Client: The target is a YdhG-like domain-containing protein from Pseudomonadota.

Target sequence: MSALFRLSGAVRSAPEVAAWFGASGAGQRRFIEPWFDRIRACGADVVELLHDGHPTACIQDAAFAYVDTFAAHSNIGFFHGTELPDPAGLLEGTGKRMRHVKLRWGRETDDVALQALIDAAYRDIRMRLGR

Starting minibinder sequence: MTVEEIFKQNGGNLAAIQYYIITVLAPEFVNNPDQYIEQAEKLLAKASEKDRKTAQELLNWFLAVREEEAREGSDDEGGKKSYYQ

Computed backbone of the complex, before any changes:
């Protein structure tokens, strides 16, 4: 069982996360915000912080997902992504534990499959915490 | 629709312009970036002082999109990718 990503300071509603979505030049961030909202909605125990400049979701101090933006795409990242079932093949990345889904401009997203990954990540981190 | 028309339609607000482009024009924009870059350059060249910063930021974003798309579409045997998420 791989180690947890323990991050201090996560709260239910982080001002720095709200500011990140509201920042100047935030059109890309507005695009990914509904997906971070879906991450938040996984459960009442989801808390958040801005970690390494990215909105990051945790249960307690255990990180499980984040979002970020780039010039031509956005990422939804999963800290324990190698452990997630991915029948639609959405996960990318070469990290030891982390994976992400790229949401490229001009490409359709399999929203059902992506929501399933988000739900699986939430269940996975709860399992690791004995919940 | 031209870059100038999109700029005016969205009140010169960078976030609104970007959101419109991402959600409405993205296939055409990412596949044919040079025409939009040329239009953004013309917009910047004639921008009022009020709009100059936004026009510059819009052009910079278009250039960054083209650069990112060129890396994704090229042979990257010698290229490096960031491993940060």
């Amino acid at each position: 069982m791989s180690a947890l990503f323990r991050l201090s300071g996560a709260v239910r509603s982080a001002p720095e996360v709200a500011a990140w979505f509201g920042a100047s030049g935030a059109g890309q961030r507005r695009f990914i915000e509904p997906w971070f909202d879906r991450i938040r909605a996984c459960g009442a125990d989801v808390v958040e912080l801005l970690h390494d400049g990215h909105p990051t979701a945790c249960i307690q101090d255990a990180a499980f997902a984040y979002v970020d933006t780039f010039a031509a795409h956005s990422n939804i990242g999963f800290f324990h992504g190698t452990e997630l079932p991915d029948p639609a093949g959405l996960l990318e990345g070469t990290g030891k534990r982390m994976r992400h889904v790229k949401l490229r401009w001009g490409r359709e997203t399999d929203d059902v499959a992506l929501q399933a990954l988000i739900d699986a990540a939430y269940r996975d981190i709860r399992m690791r915490l004995g919940r | 629709m031209t870059v100038e028309e999109i700029f005016k339609q969205n009140g010169g607000n960078l976030a609104a312009i970007q959101y419109y482009i991402i959600t409405v024009l993205a296939p055409e924009f990412v596949n044919n970036p040079d025409q939009y870059i040329e239009q953004a350059e013309k917009l910047l060249a004639k921008a009022s002082e009020k709009d100059r910063k936004t026009a510059q930021e819009l052009l910079n974003w278009f250039l960054a999109v083209r650069e990112e798309e060129a890396r994704e579409g090229s042979d990257d045997e010698g290229g490096k990718k960031s491993y940060y998420q």

Consultant: Every structure and binding outcome here is a computed prediction, with nothing measured.

Client: What happens with A to W at position 15 and Q to L at position 85 of the binder?

Consultant: Binder A15, in helix 2, grazes target A26, G27 and R30, while Q85, at the tail's tip, has no lasting contact. The variant is predicted to bind far more weakly, and no reliable pose emerges. Tryptophan may be too bulky so near the target, though the replacements cannot be separated.

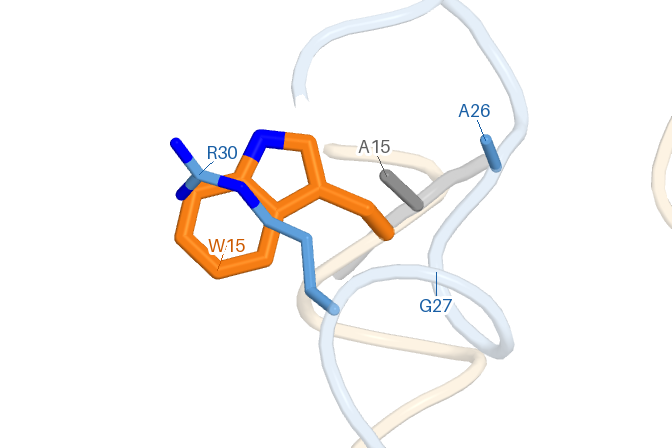
A to W at position 15, with the old side chain gray, the new one orange, and target A26, G27 and R30 blue. Here and below, any dashes link polar atoms that lie close in one sampled model; some don't hold up in repeat predictions, and the text doesn't count them.

Client: And W to K at position 61, with Q to N at position 85?

Consultant: Binder W61, in helix 3, rests against target A71 and hydrogen-bonds to its backbone; Q85 is unengaged. Predicted affinity falls sharply, and the binder's placement becomes uncertain. Lysine probably cannot replace a ring that offers both a broad surface and a fixed hydrogen-bond donor.

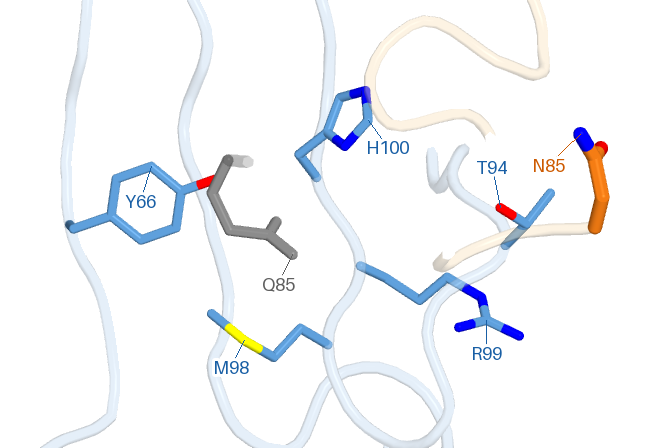
Q to N at position 85, overlaid on the earlier pose, near target Y66, M98 and H100.

Client: What about I to Y at position 22 and Q to V at position 85?

Consultant: Unlike the loose Q85, binder I22 nestles among target Q28, F31 and W105. This variant ranks far lower. It has no dependable pose, but a longer, hydroxyl-tipped ring plausibly fits that largely hydrophobic space poorly.

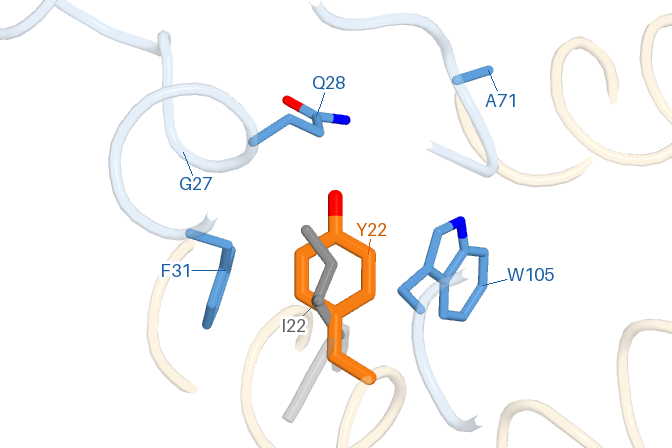
I to Y at position 22, with target Q28, F31 and W105.

Client: How do Q to K at position 18 and V to L at position 30 fare?

Consultant: Binder Q18 hydrogen-bonds to the backbone of target G27, and binder V30 just brushes target W105. The modelled interaction gets weaker, with no clear pose. Losing the amide's bond or crowding the tryptophan could each contribute.

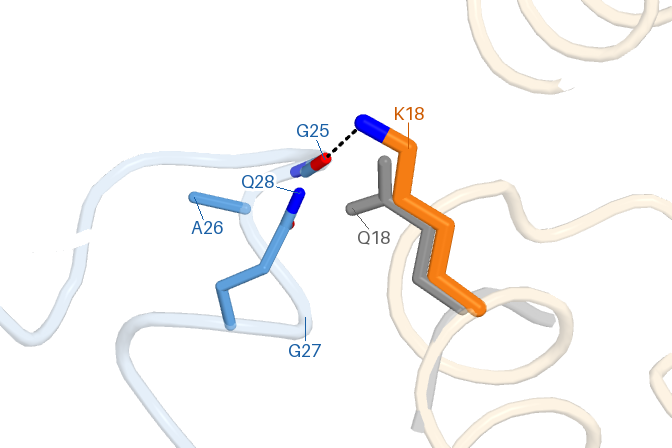
Q to K at position 18, beside target G27 and Q28.

Client: What of L to R at position 14 and A to I at position 26?

Consultant: Binder L14 covers target G25, and binder A26 lies against target W105. This is expected to be a much weaker binder, and it cannot be placed reliably. Arginine may cover glycine poorly, or branched isoleucine may hold the helix away from the tryptophan.

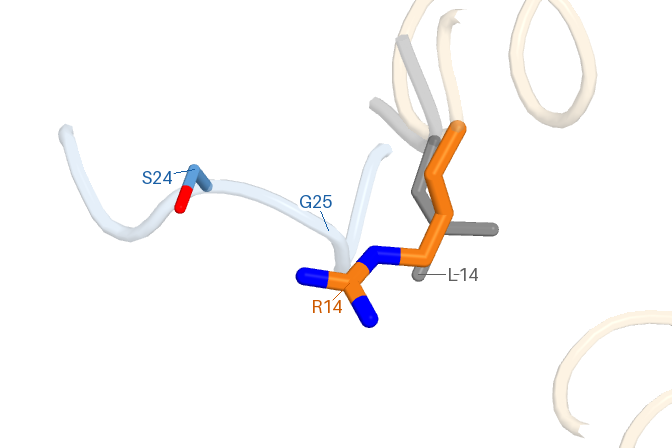
L to R at position 14, near target S24 and G25.

Client: And Y to M at position 19 with A to V at position 26?

Consultant: Binder Y19 leans on target R30, as binder A26 does on target W105. Predicted affinity falls steeply, leaving the pose unresolved. A second branched residue at 26 again suggests limited room, although methionine may share the blame.

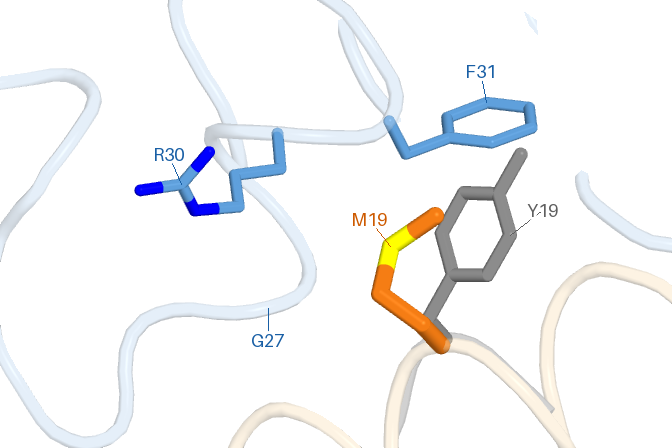
Y to M at position 19, with target G27, R30 and F31.

Client: What about L to H at position 14 and Y to M at position 84?

Consultant: Binder L14 sits over target G25, while Y84 has no regular partner. The variant ranks lower. In a shifted pose, H14 still meets G25, and M84 reaches target G95. These contacts do not explain the decline.

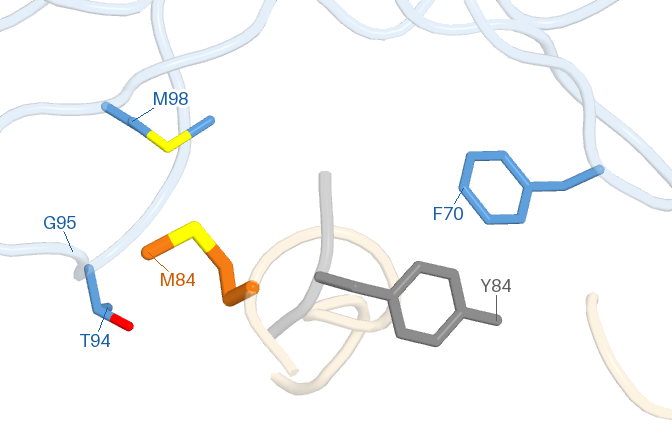
Y to M at position 84, near target F70, G95 and M98.

Client: How about Y to D at position 19 and E to W at position 68?

Consultant: Binder Y19 touches target R30. Binder E68 lies against target A72 and hydrogen-bonds to target H73 and the backbone of A71 and A72. The modelled interaction gets much weaker, without a trustworthy pose. Tryptophan cannot reproduce a carboxylate's bonding, which is one likely cause; aspartate also removes nonpolar surface at 19.

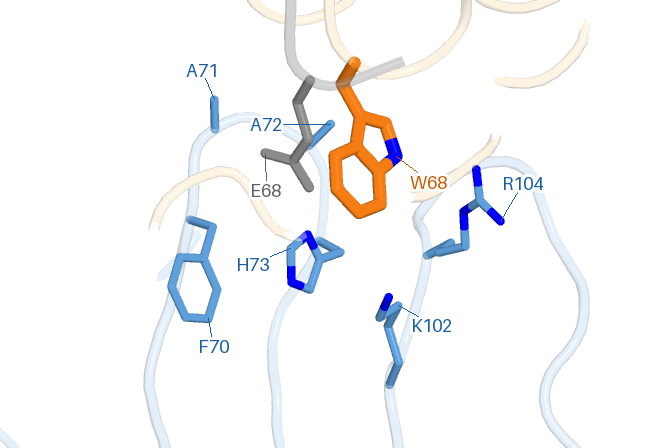
E to W at position 68, with target A71, A72 and H73.

Client: What follows from N to F at position 10 and Y to L at position 19?

Consultant: Binder N10, in helix 1, makes no persistent contact, and Y19 meets target R30. Predicted affinity is about unchanged, so the start remains the best design so far. F10 stays unengaged, L19 meets target F31, and binder K80 reaches target H54. Leucine seems tolerated, trading one contact for another.

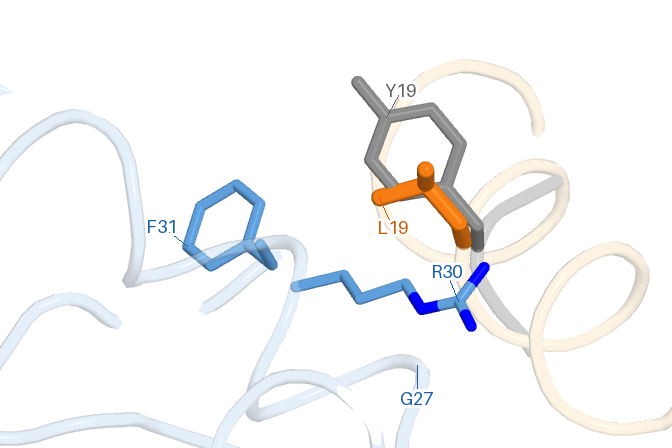
Y to L at position 19, beside target R30 and F31.

Client: And A to D at position 16, together with Y to L at position 19?

Consultant: Binder A16 has no stable partner, while Y19 rests on target R30. This variant is predicted to bind more tightly and becomes the best design so far, carrying both replacements forward. The pose moves: D16 forms a salt bridge with R30, L19 contacts target R30 and F31, and binder T23 also meets F31. Since leucine brings no gain in the previous pairing, the added charge probably helps, perhaps in concert with it.

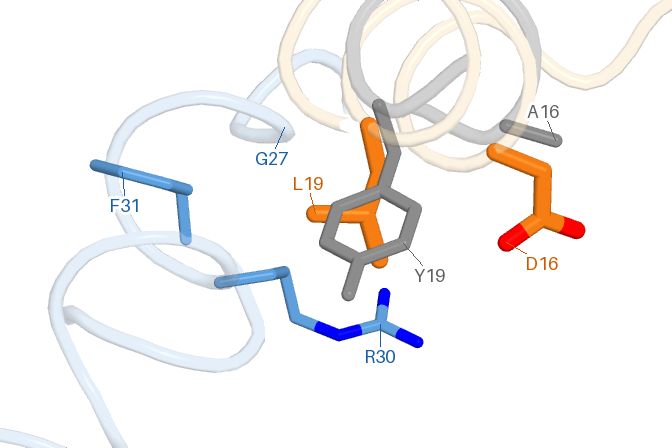
Y to L at position 19 and A to D at position 16, with target R30 and F31.

Client: From there, what about A to I at position 15 and T to W at position 23?

Consultant: Binder A15 skims target G25, A26, G27 and R30, and T23 touches target F31. The variant is expected to be a weaker binder. I15 makes only glancing contact and W23 keeps F31, but the binder shifts. Although its V65 gains target W105, D16 loses its salt bridge, E69 leaves target A72, and binder E77 nears the like-charged target E92. Added bulk may force this rearrangement.

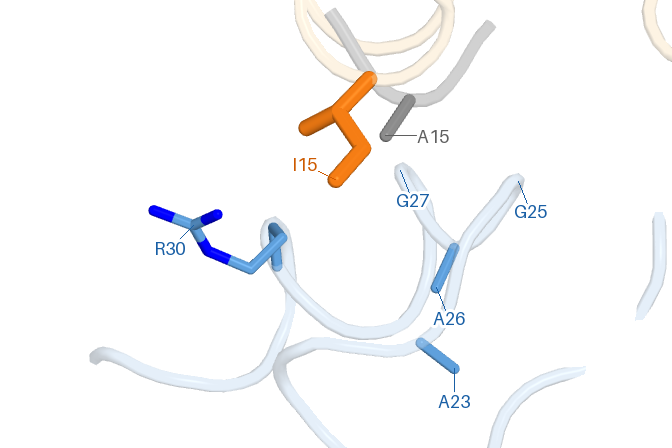
A to I at position 15, near target A23, A26, G27 and R30.

Client: What do A to Y at position 26 and A to E at position 64 do?

Consultant: Binder A26 abuts target W105, and A64 scarcely reaches target A71. The variant ranks far lower. Yet Y26 contacts target A72, W105 and G106, and binder D76 gains hydrogen bonds to target H73 and N75, while E64 only grazes A71. The contacts leave the result unexplained; crowding at 26 or an unpaired charge at 64 is possible.

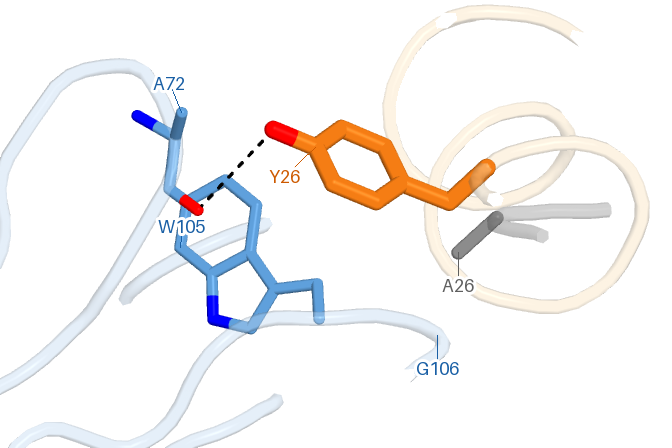
A to Y at position 26, with target A72, W105 and G106.

Client: And Q to R at position 18 with A to V at position 64?

Consultant: Binder Q18 now lies against target G27, bonding to its backbone and to target Q28; A64 brushes target A71. Predicted affinity falls a long way. R18 holds no contact and V64 remains marginal. The binder slides, bringing L19 and T23 onto target W105 while losing the D16 salt bridge, L14's contact with target G25 and L19's with target F31. Glutamine's bonds probably help keep helix 2 in register.

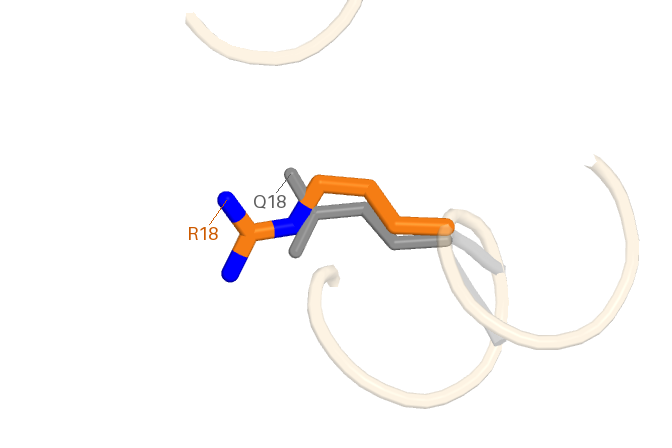
Q to R at position 18, with the old binder overlaid on the new pose and no target residue near enough to draw.

Client: What about V to L at position 30 and K to E at position 42?

Consultant: Binder V30 now rests on target W105, and K42 has no consistent contact. The variant is predicted to bind more weakly. L30 keeps W105, binder V65 joins it, and E42 stays free. Binder K80 even gains target F70 and a salt bridge to target D68, so the contacts offer no clear reason.

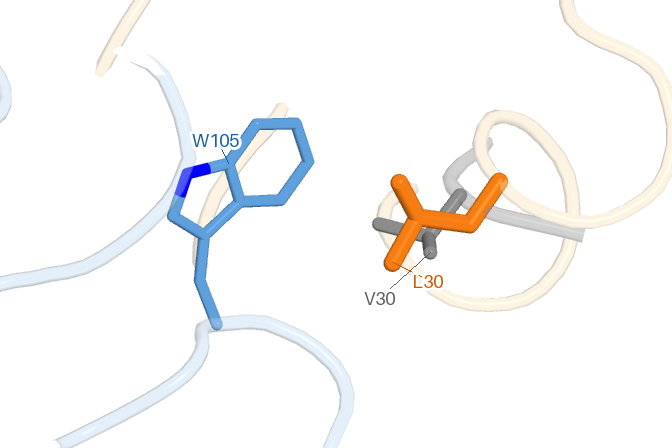
V to L at position 30, beside target W105.

Client: How do Q to V at position 18 and E to M at position 68 fare?

Consultant: Binder Q18 hydrogen-bonds to target G27 and Q28, and E68 to target A71, A72 and H73. The modelled interaction gets far weaker, and no pose is convincing. Neither nonpolar side chain can supply those bonds, so both helices probably lose an anchor.

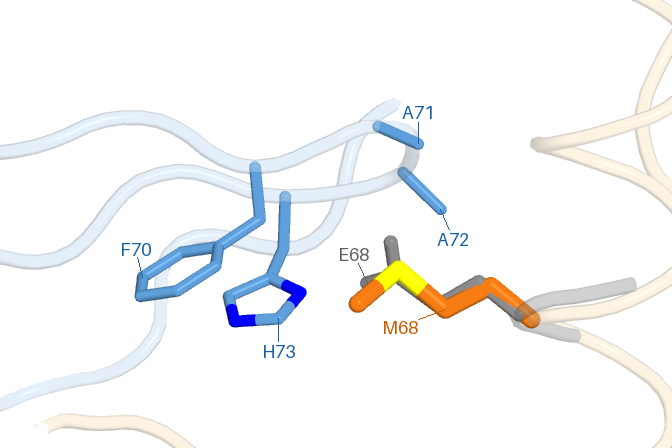
E to M at position 68, with target A71, A72 and H73.

Client: What of E to L at position 69 and K to S at position 81?

Consultant: Binder E69 touches target A72 and forms a salt bridge with target R107; K81, in the tail, has no fixed partner. Predicted affinity rises, and both replacements enter the best design so far. L69 keeps A72 without the salt bridge, and S81 remains unengaged. Leucine may suit alanine's methyl group better, but neither replacement can be credited alone.

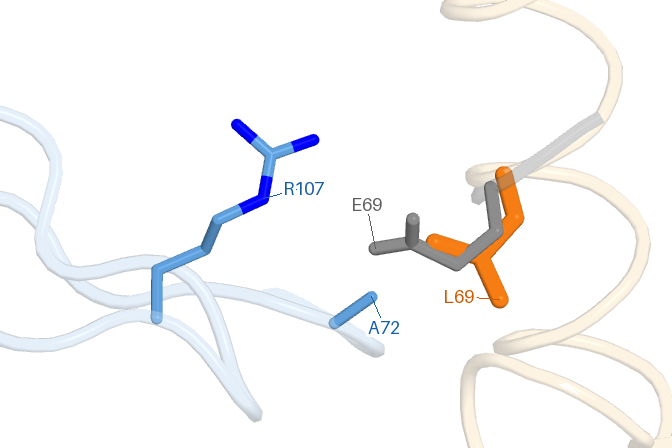
E to L at position 69, near target A72 and R107.

Client: And Y to F at position 20 with P to I at position 33?

Consultant: Both sit in binder helix 2, with no sustained target contact. The variant ranks higher, becoming the best design so far with both retained. Neither new residue engages the target, though binder Q18's hydrogen bond to target Q28 reappears. The benefit may be indirect, since replacing proline restores a backbone donor and could steady the helix.

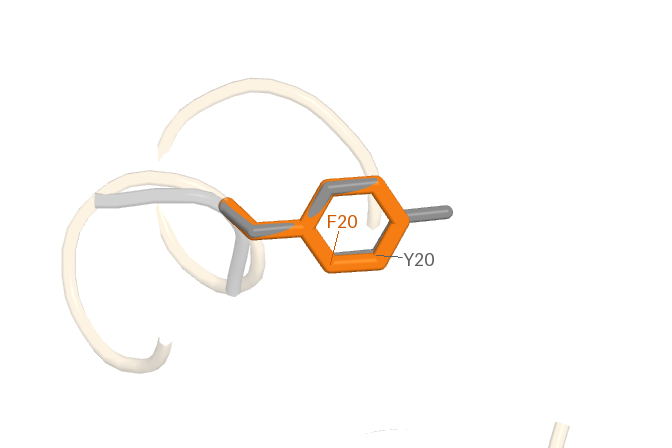
Y to F at position 20, with no target residue near enough to draw.

Client: What happens with L to G at position 19 and Q to R at position 85?

Consultant: Binder L19 lies against target R30 and F31. Q85 now touches target F70 and bonds through its own backbone to target H73. This is expected to be a far weaker binder. G19 merely grazes target G27, and R85 target K96 and R97. As the pose changes, binder W61 gains target W105, but binder A15, T23 and V30 lose contacts. Glycine removes hydrophobic surface and may loosen the helix, while arginine may dislodge the tail.

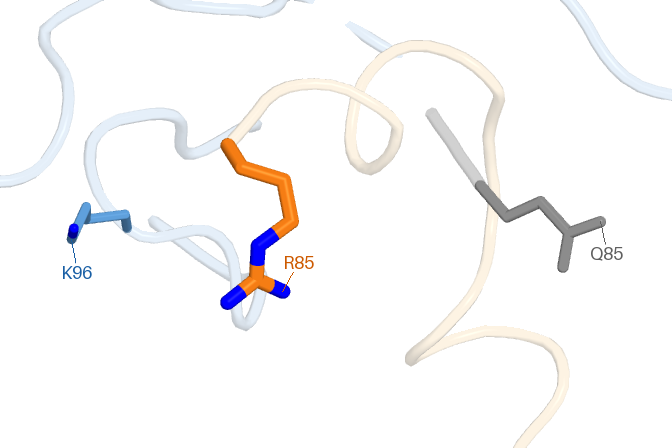
Q to R at position 85, near target K96, with the old binder overlaid on the new pose.

Client: And L to K at position 19 with Y to I at position 84?

Consultant: Binder L19 contacts target R30 and F31, and Y84 now rests on target H54 and Y66. The variant is predicted to bind much more weakly. In an altered pose, K19 only skims target G27 and I84 has no lasting partner. Repulsion from R30 and lost aromatic packing are both plausible causes.

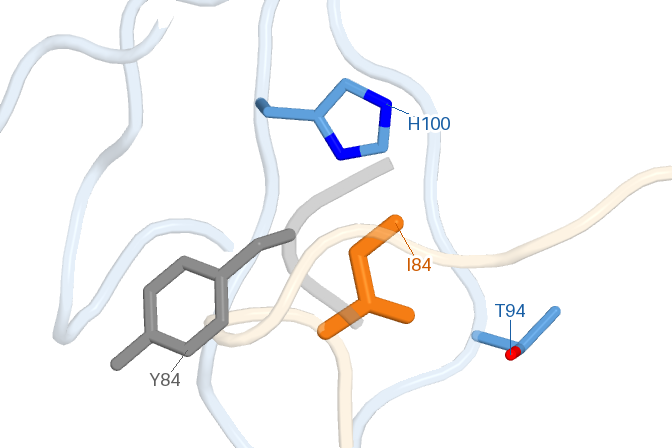
Y to I at position 84, near target T94 and H100, with the old binder overlaid on the new pose.

Client: Which design is best overall?

Consultant: It combines A to D at position 16, Y to L at position 19, Y to F at position 20, P to I at position 33, E to L at position 69 and K to S at position 81. It ranks far higher than the start, with a confidently predicted interface.

Its sequence: MTVEEIFKQNGGNLADIQLFIITVLAPEFVNNIDQYIEQAEKLLAKASEKDRKTAQELLNWFLAVREELAREGSDDEGGKSSYYQ

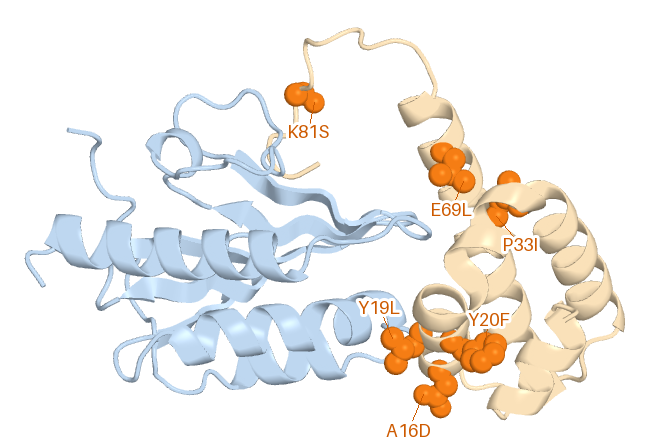
The whole final complex, with the target pale blue, the binder pale orange, and side chains that differ from the start as orange spheres.

Client: What does this target want from a binder?

Consultant: The predictions favor a closely fitting helix 2: L14 and A15 over target G25, L19, I22 and T23 around target F31, and compact A26 and V30 against target W105. The amide of binder Q18 bonds to target G27 and Q28. An acid at 16 may help near target R30, though that salt bridge is not among the final contacts.

In helix 3, they favor aromatic W61, aliphatic V65 and acidic E68 along target A71 to H73, with binder E72 pairing with target R104. In the tail, binder Y83 meets target M98, Y84 meets target H54 and Y66, and Q85 meets target F70 and H73.

Because the replacements come in pairs, individual rules remain inferences. Still, the predictions argue against extra bulk at binder positions 15, 22, 26 and 30, charge or glycine at 19, and giving up the hydrogen bonds at 18, 61 and 68.